# Mutating a nanobody against a mycobacterial YbjN domain protein

The starting design is a nanobody with no reliably modelled position on its target, a YbjN domain-containing protein from Mycobacteriaceae. Nothing here was tested at the bench: structures and binding effects are all computed.

Target: MATLADRLAAVLAEVLAVDSEPDGALTVRHDGTLASLRVVPIADDLELVSLTQILGWDLPLTMTLRQRAAEQADLSQLGTVTLVEKDAESADAMLRYNFPGTGLTDDALRTLVLLVLAKGVDIRGVLTG

Starting nanobody: QVQLVESGGGLVQAGGSLRLSCAASGFTISDSVLHWYRQAPGKEREWVAAIFGSRGSTHYADSVKGRFTISRDNAKNTVYLQMNSLKPEDTAVYYCNVYGLGGGDEEGNYWGQGTQVTVSS

Numbering runs sequentially along each chain, not by an antibody scheme. Mutations are always in the nanobody.

## H59V/N97W

His59 (CDR2) and Asn97 (CDR3) have no assignable contacts yet. The pair leaves the nanobody a much stronger predicted binder and becomes the current lead. Val59 packs against target Trp57, and Trp97 against target Val84, Glu85 and Lys86. Both plausibly supply nonpolar surface that anchors the pose.

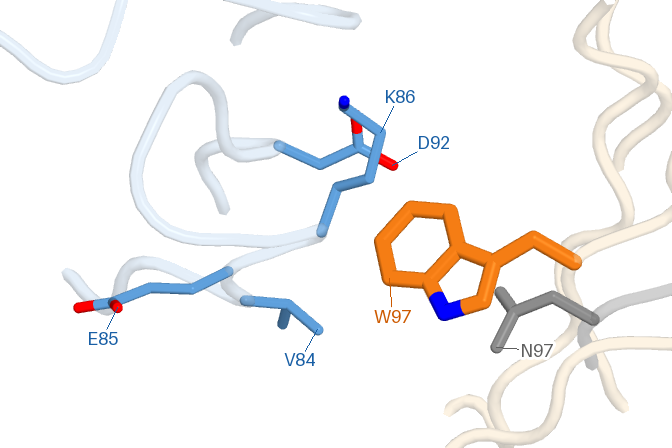
N97W beside target Val84, Glu85, Lys86 and Asp92, with the old side chain gray, the new one orange and target residues blue. These views use one predicted model apiece and draw its polar contacts as dashes; some don't hold up in repeat predictions, and the text doesn't count them.

## G53Y/S54G

In CDR2, Gly53 grazes target Thr27 and Ser54 rests on target Glu21. Modelled binding suffers badly, and no reliable pose remains. Tyrosine may crowd the loop, or losing serine may loosen it.

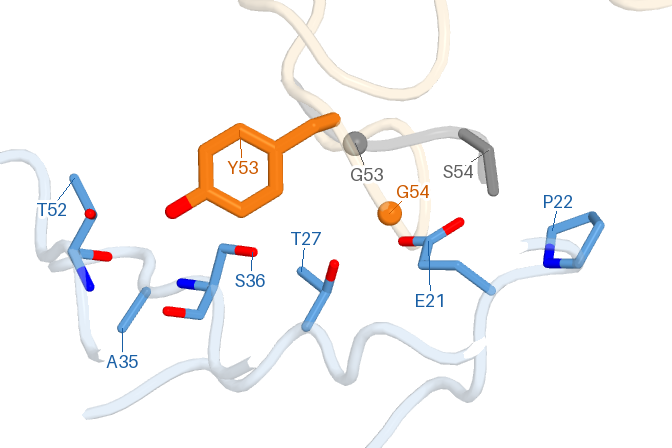
G53Y/S54G overlaid on the earlier pose, near target Glu21, Thr27 and Ser36.

## S57G/E106D

Ser57 (CDR2) brushes target Thr27 and Arg29, while Glu106 (CDR3) has no steady partner. This design is predicted to grip far more firmly and becomes the current lead. The pose shifts: nanobody Gly56 gains backbone hydrogen bonds to target Asp19 and Arg29, and framework Trp47 meets target Trp57. Gly57 only skims the surface and Asp106 stays unengaged. Glycine may let CDR2 settle, though neither mutation is tested alone.

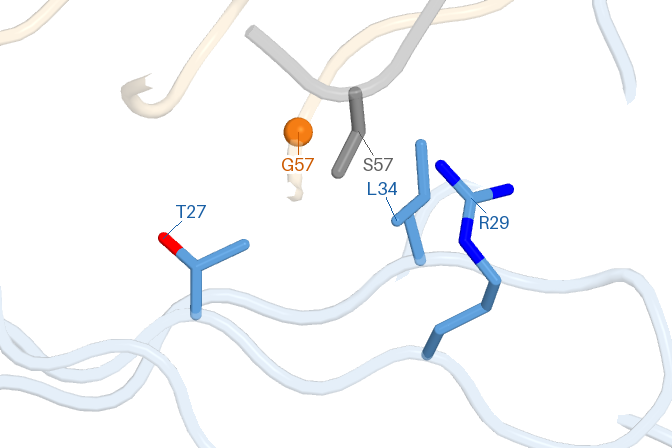
S57G near target Thr27, Arg29 and Leu34.

## H35T/W97V

His35 (CDR1) packs on target Trp57 and hydrogen-bonds to target Asp92; Trp97 covers target Val84 through Lys86. The mutations leave a far weaker predicted binder with no settled pose. The shorter side chains probably cannot reach those partners.

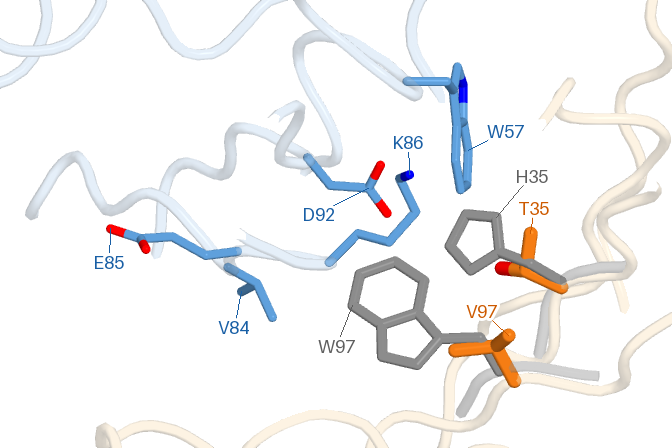
H35T/W97V overlaid on the earlier pose, near target Trp57, Lys86 and Asp92.

## G57F/L101F

Gly57 skims target Thr27 and Leu34. Leu101 (CDR3) lies against target Thr52, its backbone bonded to target Arg96. Computed binding drops sharply. Phe57 reaches target Arg29 and Leu34, and Phe101 target Ser36, Thr52 and Ile54, but nanobody Phe52 and Trp47 lose packing. The new rings seem to displace useful contacts.

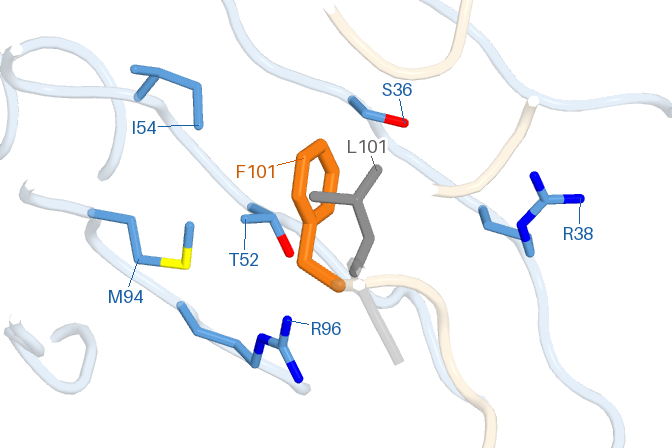
L101F among target Ser36, Thr52, Ile54 and Arg96.

## F52W/G53S

Phe52 (CDR2) sits on target Leu34, Ala35, Ser36, Ile54 and Trp57; Gly53 grazes target Glu21 and Thr27. The predicted grip is less firm than the current lead's. Trp52 keeps all but Ala35, and Ser53 hydrogen-bonds to Glu21. However, backbone bonds to target Asp19, Arg29 and Arg96 disappear, suggesting that added bulk nudges the loops out of line.

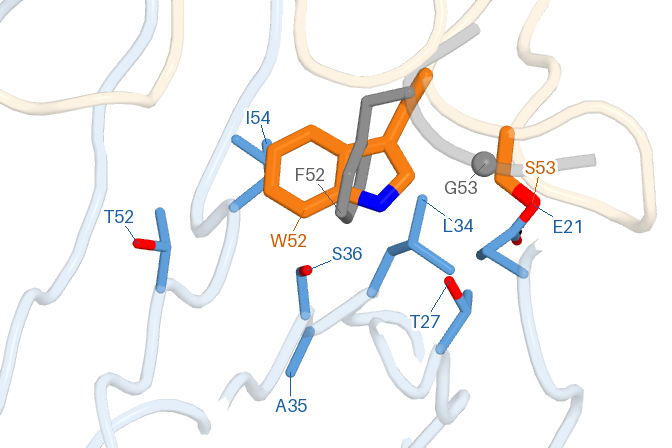
F52W/G53S near target Glu21, Leu34, Ser36 and Ile54.

## T58Q/G102E

Thr58 (CDR2) bonds through its backbone to target Arg29, and Gly102 (CDR3) lightly touches target Arg96. The pair leaves an about equally good predicted binder, so the current lead stays. Glu102 gains a salt bridge and backbone bond to Arg96, but Gln58 only brushes Arg29 and nanobody Gly56 loses target Asp19. Gains and losses may cancel.

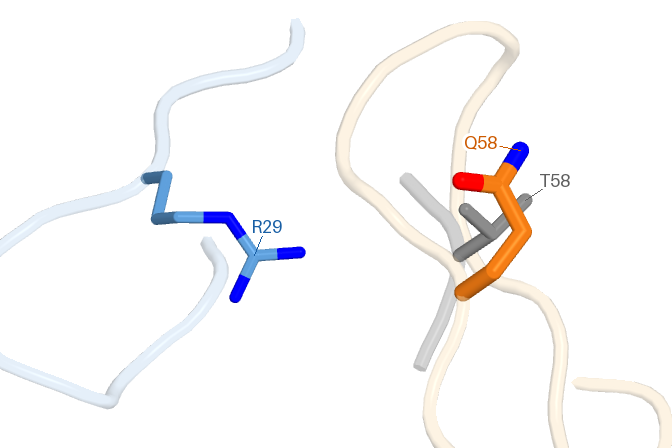
T58Q beside target Arg29.

## S30G/G100S

Ser30 (CDR1) grazes target Asp23 and Arg38, while Gly100 (CDR3) makes no steady contact. Modelled binding is badly hurt and the pose becomes uncertain. Contacts don't explain this; position 100 may need glycine's backbone freedom.

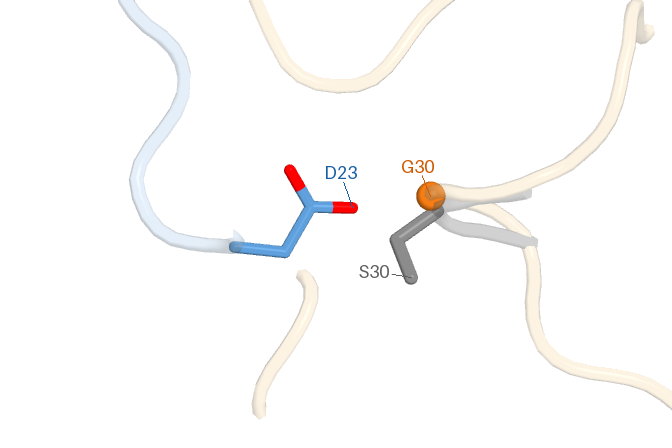
S30G overlaid on the earlier pose, near target Asp23.

## H35V/Y99L

His35 touches target Trp57 and Tyr99 (CDR3) packs on target Val84, Asp92 and Met94; both hydrogen-bond to Asp92. The design is expected to hold far less firmly and has no dependable pose. Neither replacement side chain can donate a hydrogen bond, likely leaving that carboxylate unsatisfied.

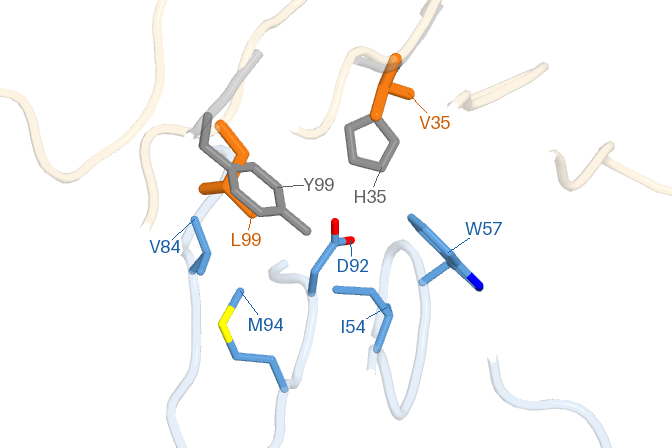
H35V/Y99L overlaid on the earlier pose, near target Trp57, Asp92 and Met94.

## S54K/G100W

Ser54 now hydrogen-bonds to target Glu21 through backbone and side chain, and Gly100 lacks a steady partner. These mutations leave a much weaker predicted binder that no longer docks reliably. Lysine suits glutamate's charge but may be too long here, and tryptophan may distort CDR3.

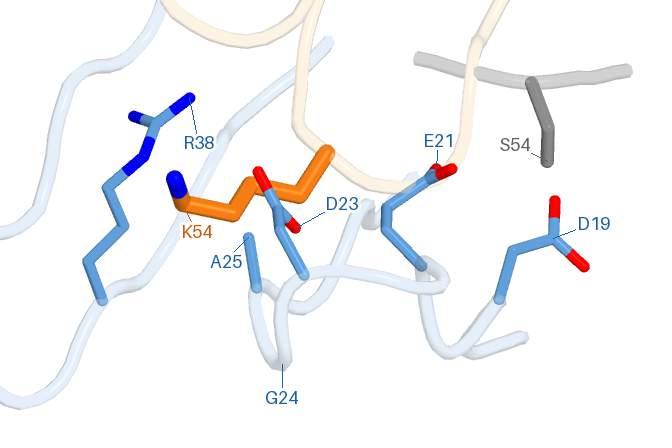
S54K overlaid on the earlier pose, near target Asp19, Glu21 and Asp23.

## G57S/G100E

Gly57 skims target Thr27 and Leu34, with Gly100 still unengaged. Computed binding falls steeply. Ser57 packs on Leu34 and Glu100 barely reaches target Arg96, while nanobody Gly56 and Thr58 lose their backbone bonds to target Asp19 and Arg29. That fits a preference for glycine at 57, although Glu100 could contribute.

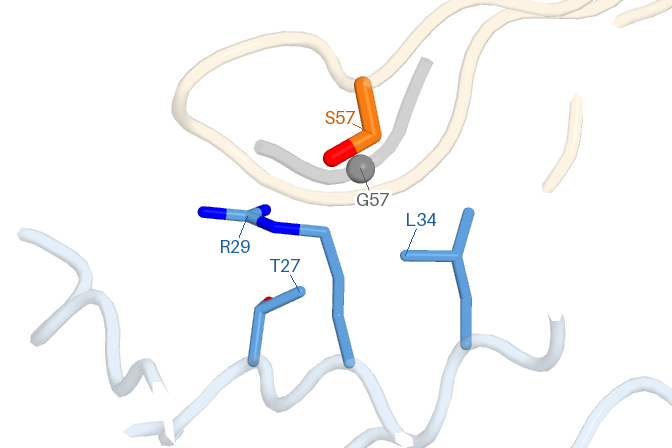
G57S near target Thr27, Arg29 and Leu34.

## Y99F/L101V

Tyr99 hydrogen-bonds to target Asp92, and Leu101 contacts target Thr52 and Arg96. The predicted hold is far looser than the current lead's, without a clear pose. Losing the tyrosine hydroxyl, shortening the leucine, or both could be responsible.

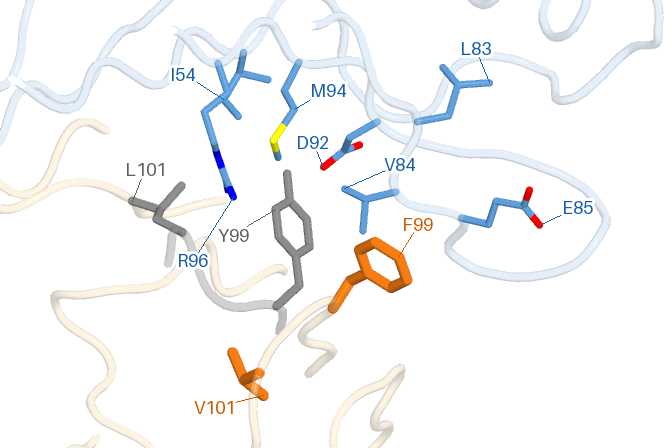
Y99F/L101V overlaid on the earlier pose, near target Asp92, Met94 and Arg96.

## G57L/Y99F

Gly57 lies close to target Leu34, and Tyr99 bonds to target Asp92. The result is a much weaker predicted binder with unresolved placement. The hydroxyl is missing again, but leucine may also crowd CDR2.

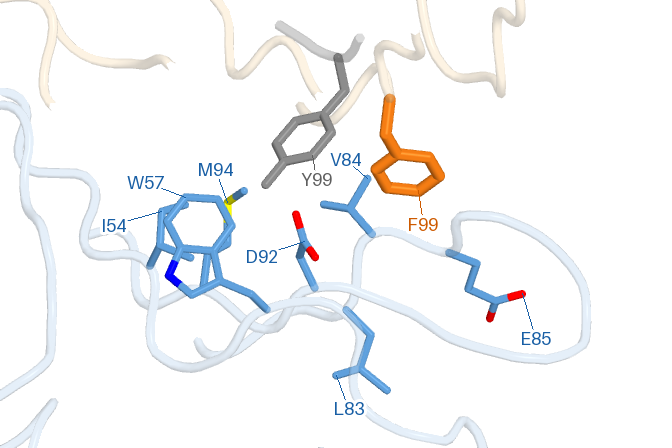
Y99F overlaid on the earlier pose, near target Val84, Asp92 and Met94.

## G57V/Y99S

The same positions change: Gly57 by target Leu34, and Tyr99 on target Val84, Asp92 and Met94. Modelled binding deteriorates greatly, with no trustworthy pose. Serine's hydroxyl probably falls short of Asp92, and branched valine may restrict CDR2.

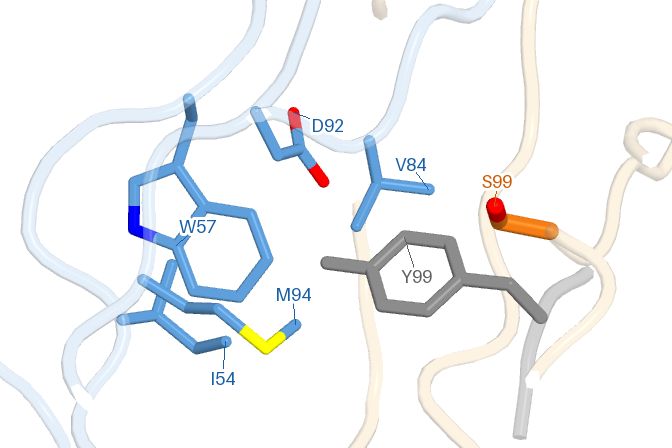
Y99S overlaid on the earlier pose, near target Val84, Asp92 and Met94.

## F52Y/V59H

Phe52 covers the patch around target Leu34 and Ile54, and both it and Val59 touch target Trp57. The pair yields a far looser predicted grip. Tyr52 trades target Ala35 for Thr52, and His59 hydrogen-bonds to Trp57, but nanobody Trp47 loses that ring. Added polarity may disturb a largely hydrophobic fit.

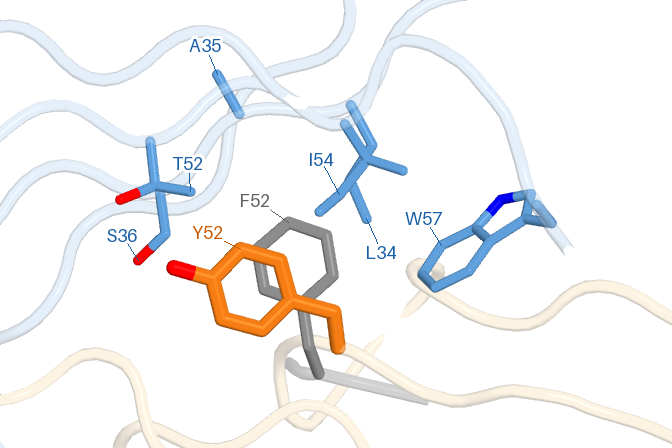
F52Y near target Leu34, Ala35, Thr52 and Trp57.

## V59H/W97N

Val59 rests on target Trp57 and Trp97 on target Val84 through Lys86. Restoring the starting residues leaves a weaker predicted binder. His59 still packs on Trp57, but Asn97 only grazes Lys86. Framework Tyr37 gains hydrogen bonds to target Lys86 and Ser90, which apparently cannot make up for the lost packing.

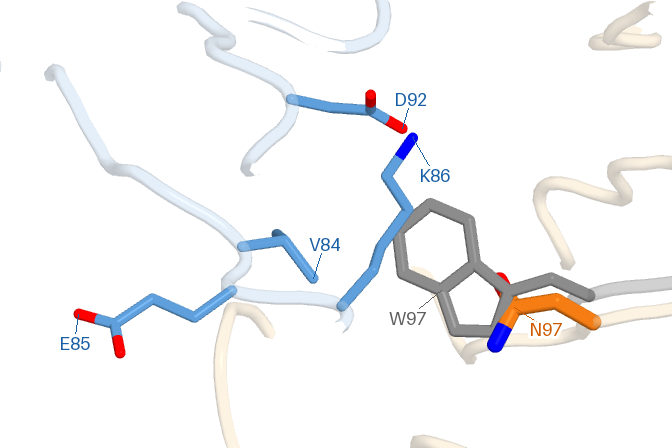
W97N beside target Val84, Glu85 and Lys86.

## F52I/L101H

Phe52 spans target Leu34, Ile54 and their neighbors, while Leu101 sits on target Thr52. Computed binding is much poorer, and no firm pose emerges. Isoleucine lacks the flat ring, and histidine may be too polar for leucine's place.

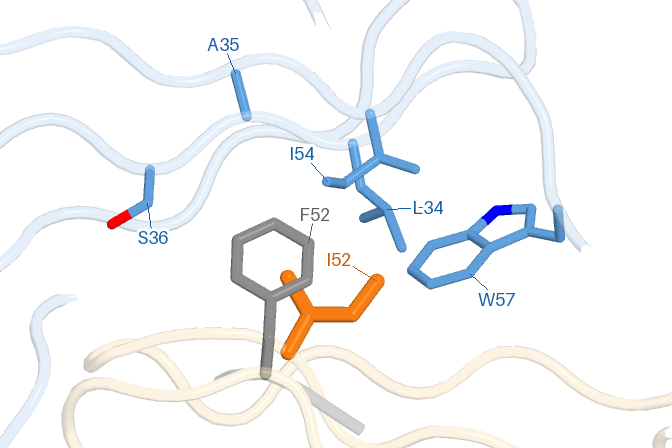
F52I overlaid on the earlier pose, near target Leu34, Ile54 and Trp57.

## D31N/G102S

Asp31 (CDR1) forms a salt bridge with target Arg38, and Gly102 brushes target Arg96. This design is predicted to grip more firmly and becomes the current lead. Asn31 hydrogen-bonds to and packs against Arg38. Ser102 still only grazes Arg96, but nanobody Gly100 and Leu101 gain backbone bonds to target Arg96 and Thr52, respectively. Better CDR3 seating may explain the gain, though the mutations cannot be separated.

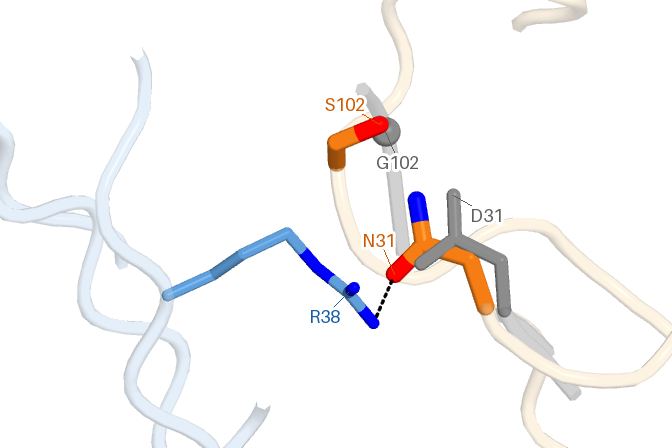
D31N/G102S with target Arg38.

## What this target wants from a binder

The best design carries D31N/S57G/H59V/N97W/G102S/E106D. It has a confidently modelled interface and far better predicted binding than the start.

Final nanobody: QVQLVESGGGLVQAGGSLRLSCAASGFTISNSVLHWYRQAPGKEREWVAAIFGSRGGTVYADSVKGRFTISRDNAKNTVYLQMNSLKPEDTAVYYCWVYGLSGGDDEGNYWGQGTQVTVSS

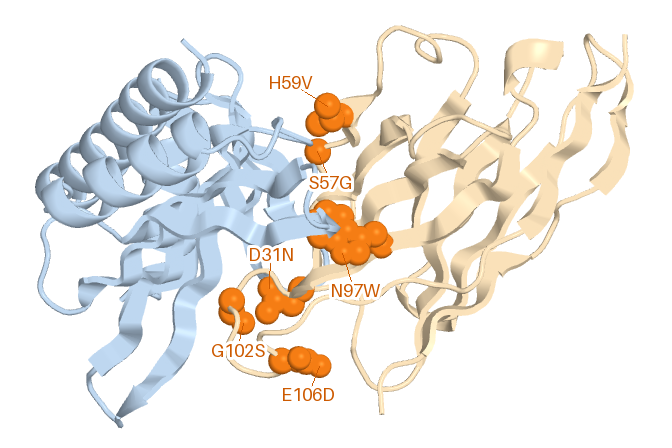
The final complex, with the target pale blue, the nanobody pale orange and mutated side chains as orange spheres.

The predictions favor a mostly nonpolar enclosure for target Trp57, built from nanobody Val33, His35, Trp47, Ala50, Phe52 and Val59. Position 52 does best as phenylalanine, which also covers target Leu34 through Ser36 and Ile54. Position 97 suits a large aromatic over target Val84 through Lys86, and 101 suits leucine against target Thr52.

The favored polar contacts are nanobody His35 and Tyr99 to target Asp92, Ser54 to target Glu21, and Asn31 to target Arg38. Backbone bonds link nanobody Thr58 to target Arg29, and Gly100 and Leu101 to target Arg96.

Because mutations come in pairs, these preferences are inferences. The models argue for keeping glycine at nanobody positions 53, 57 and 100, and against removing the Asp92 donors or adding bulk that costs backbone bonds. An extra contact, even a salt bridge, does not by itself promise better predicted binding.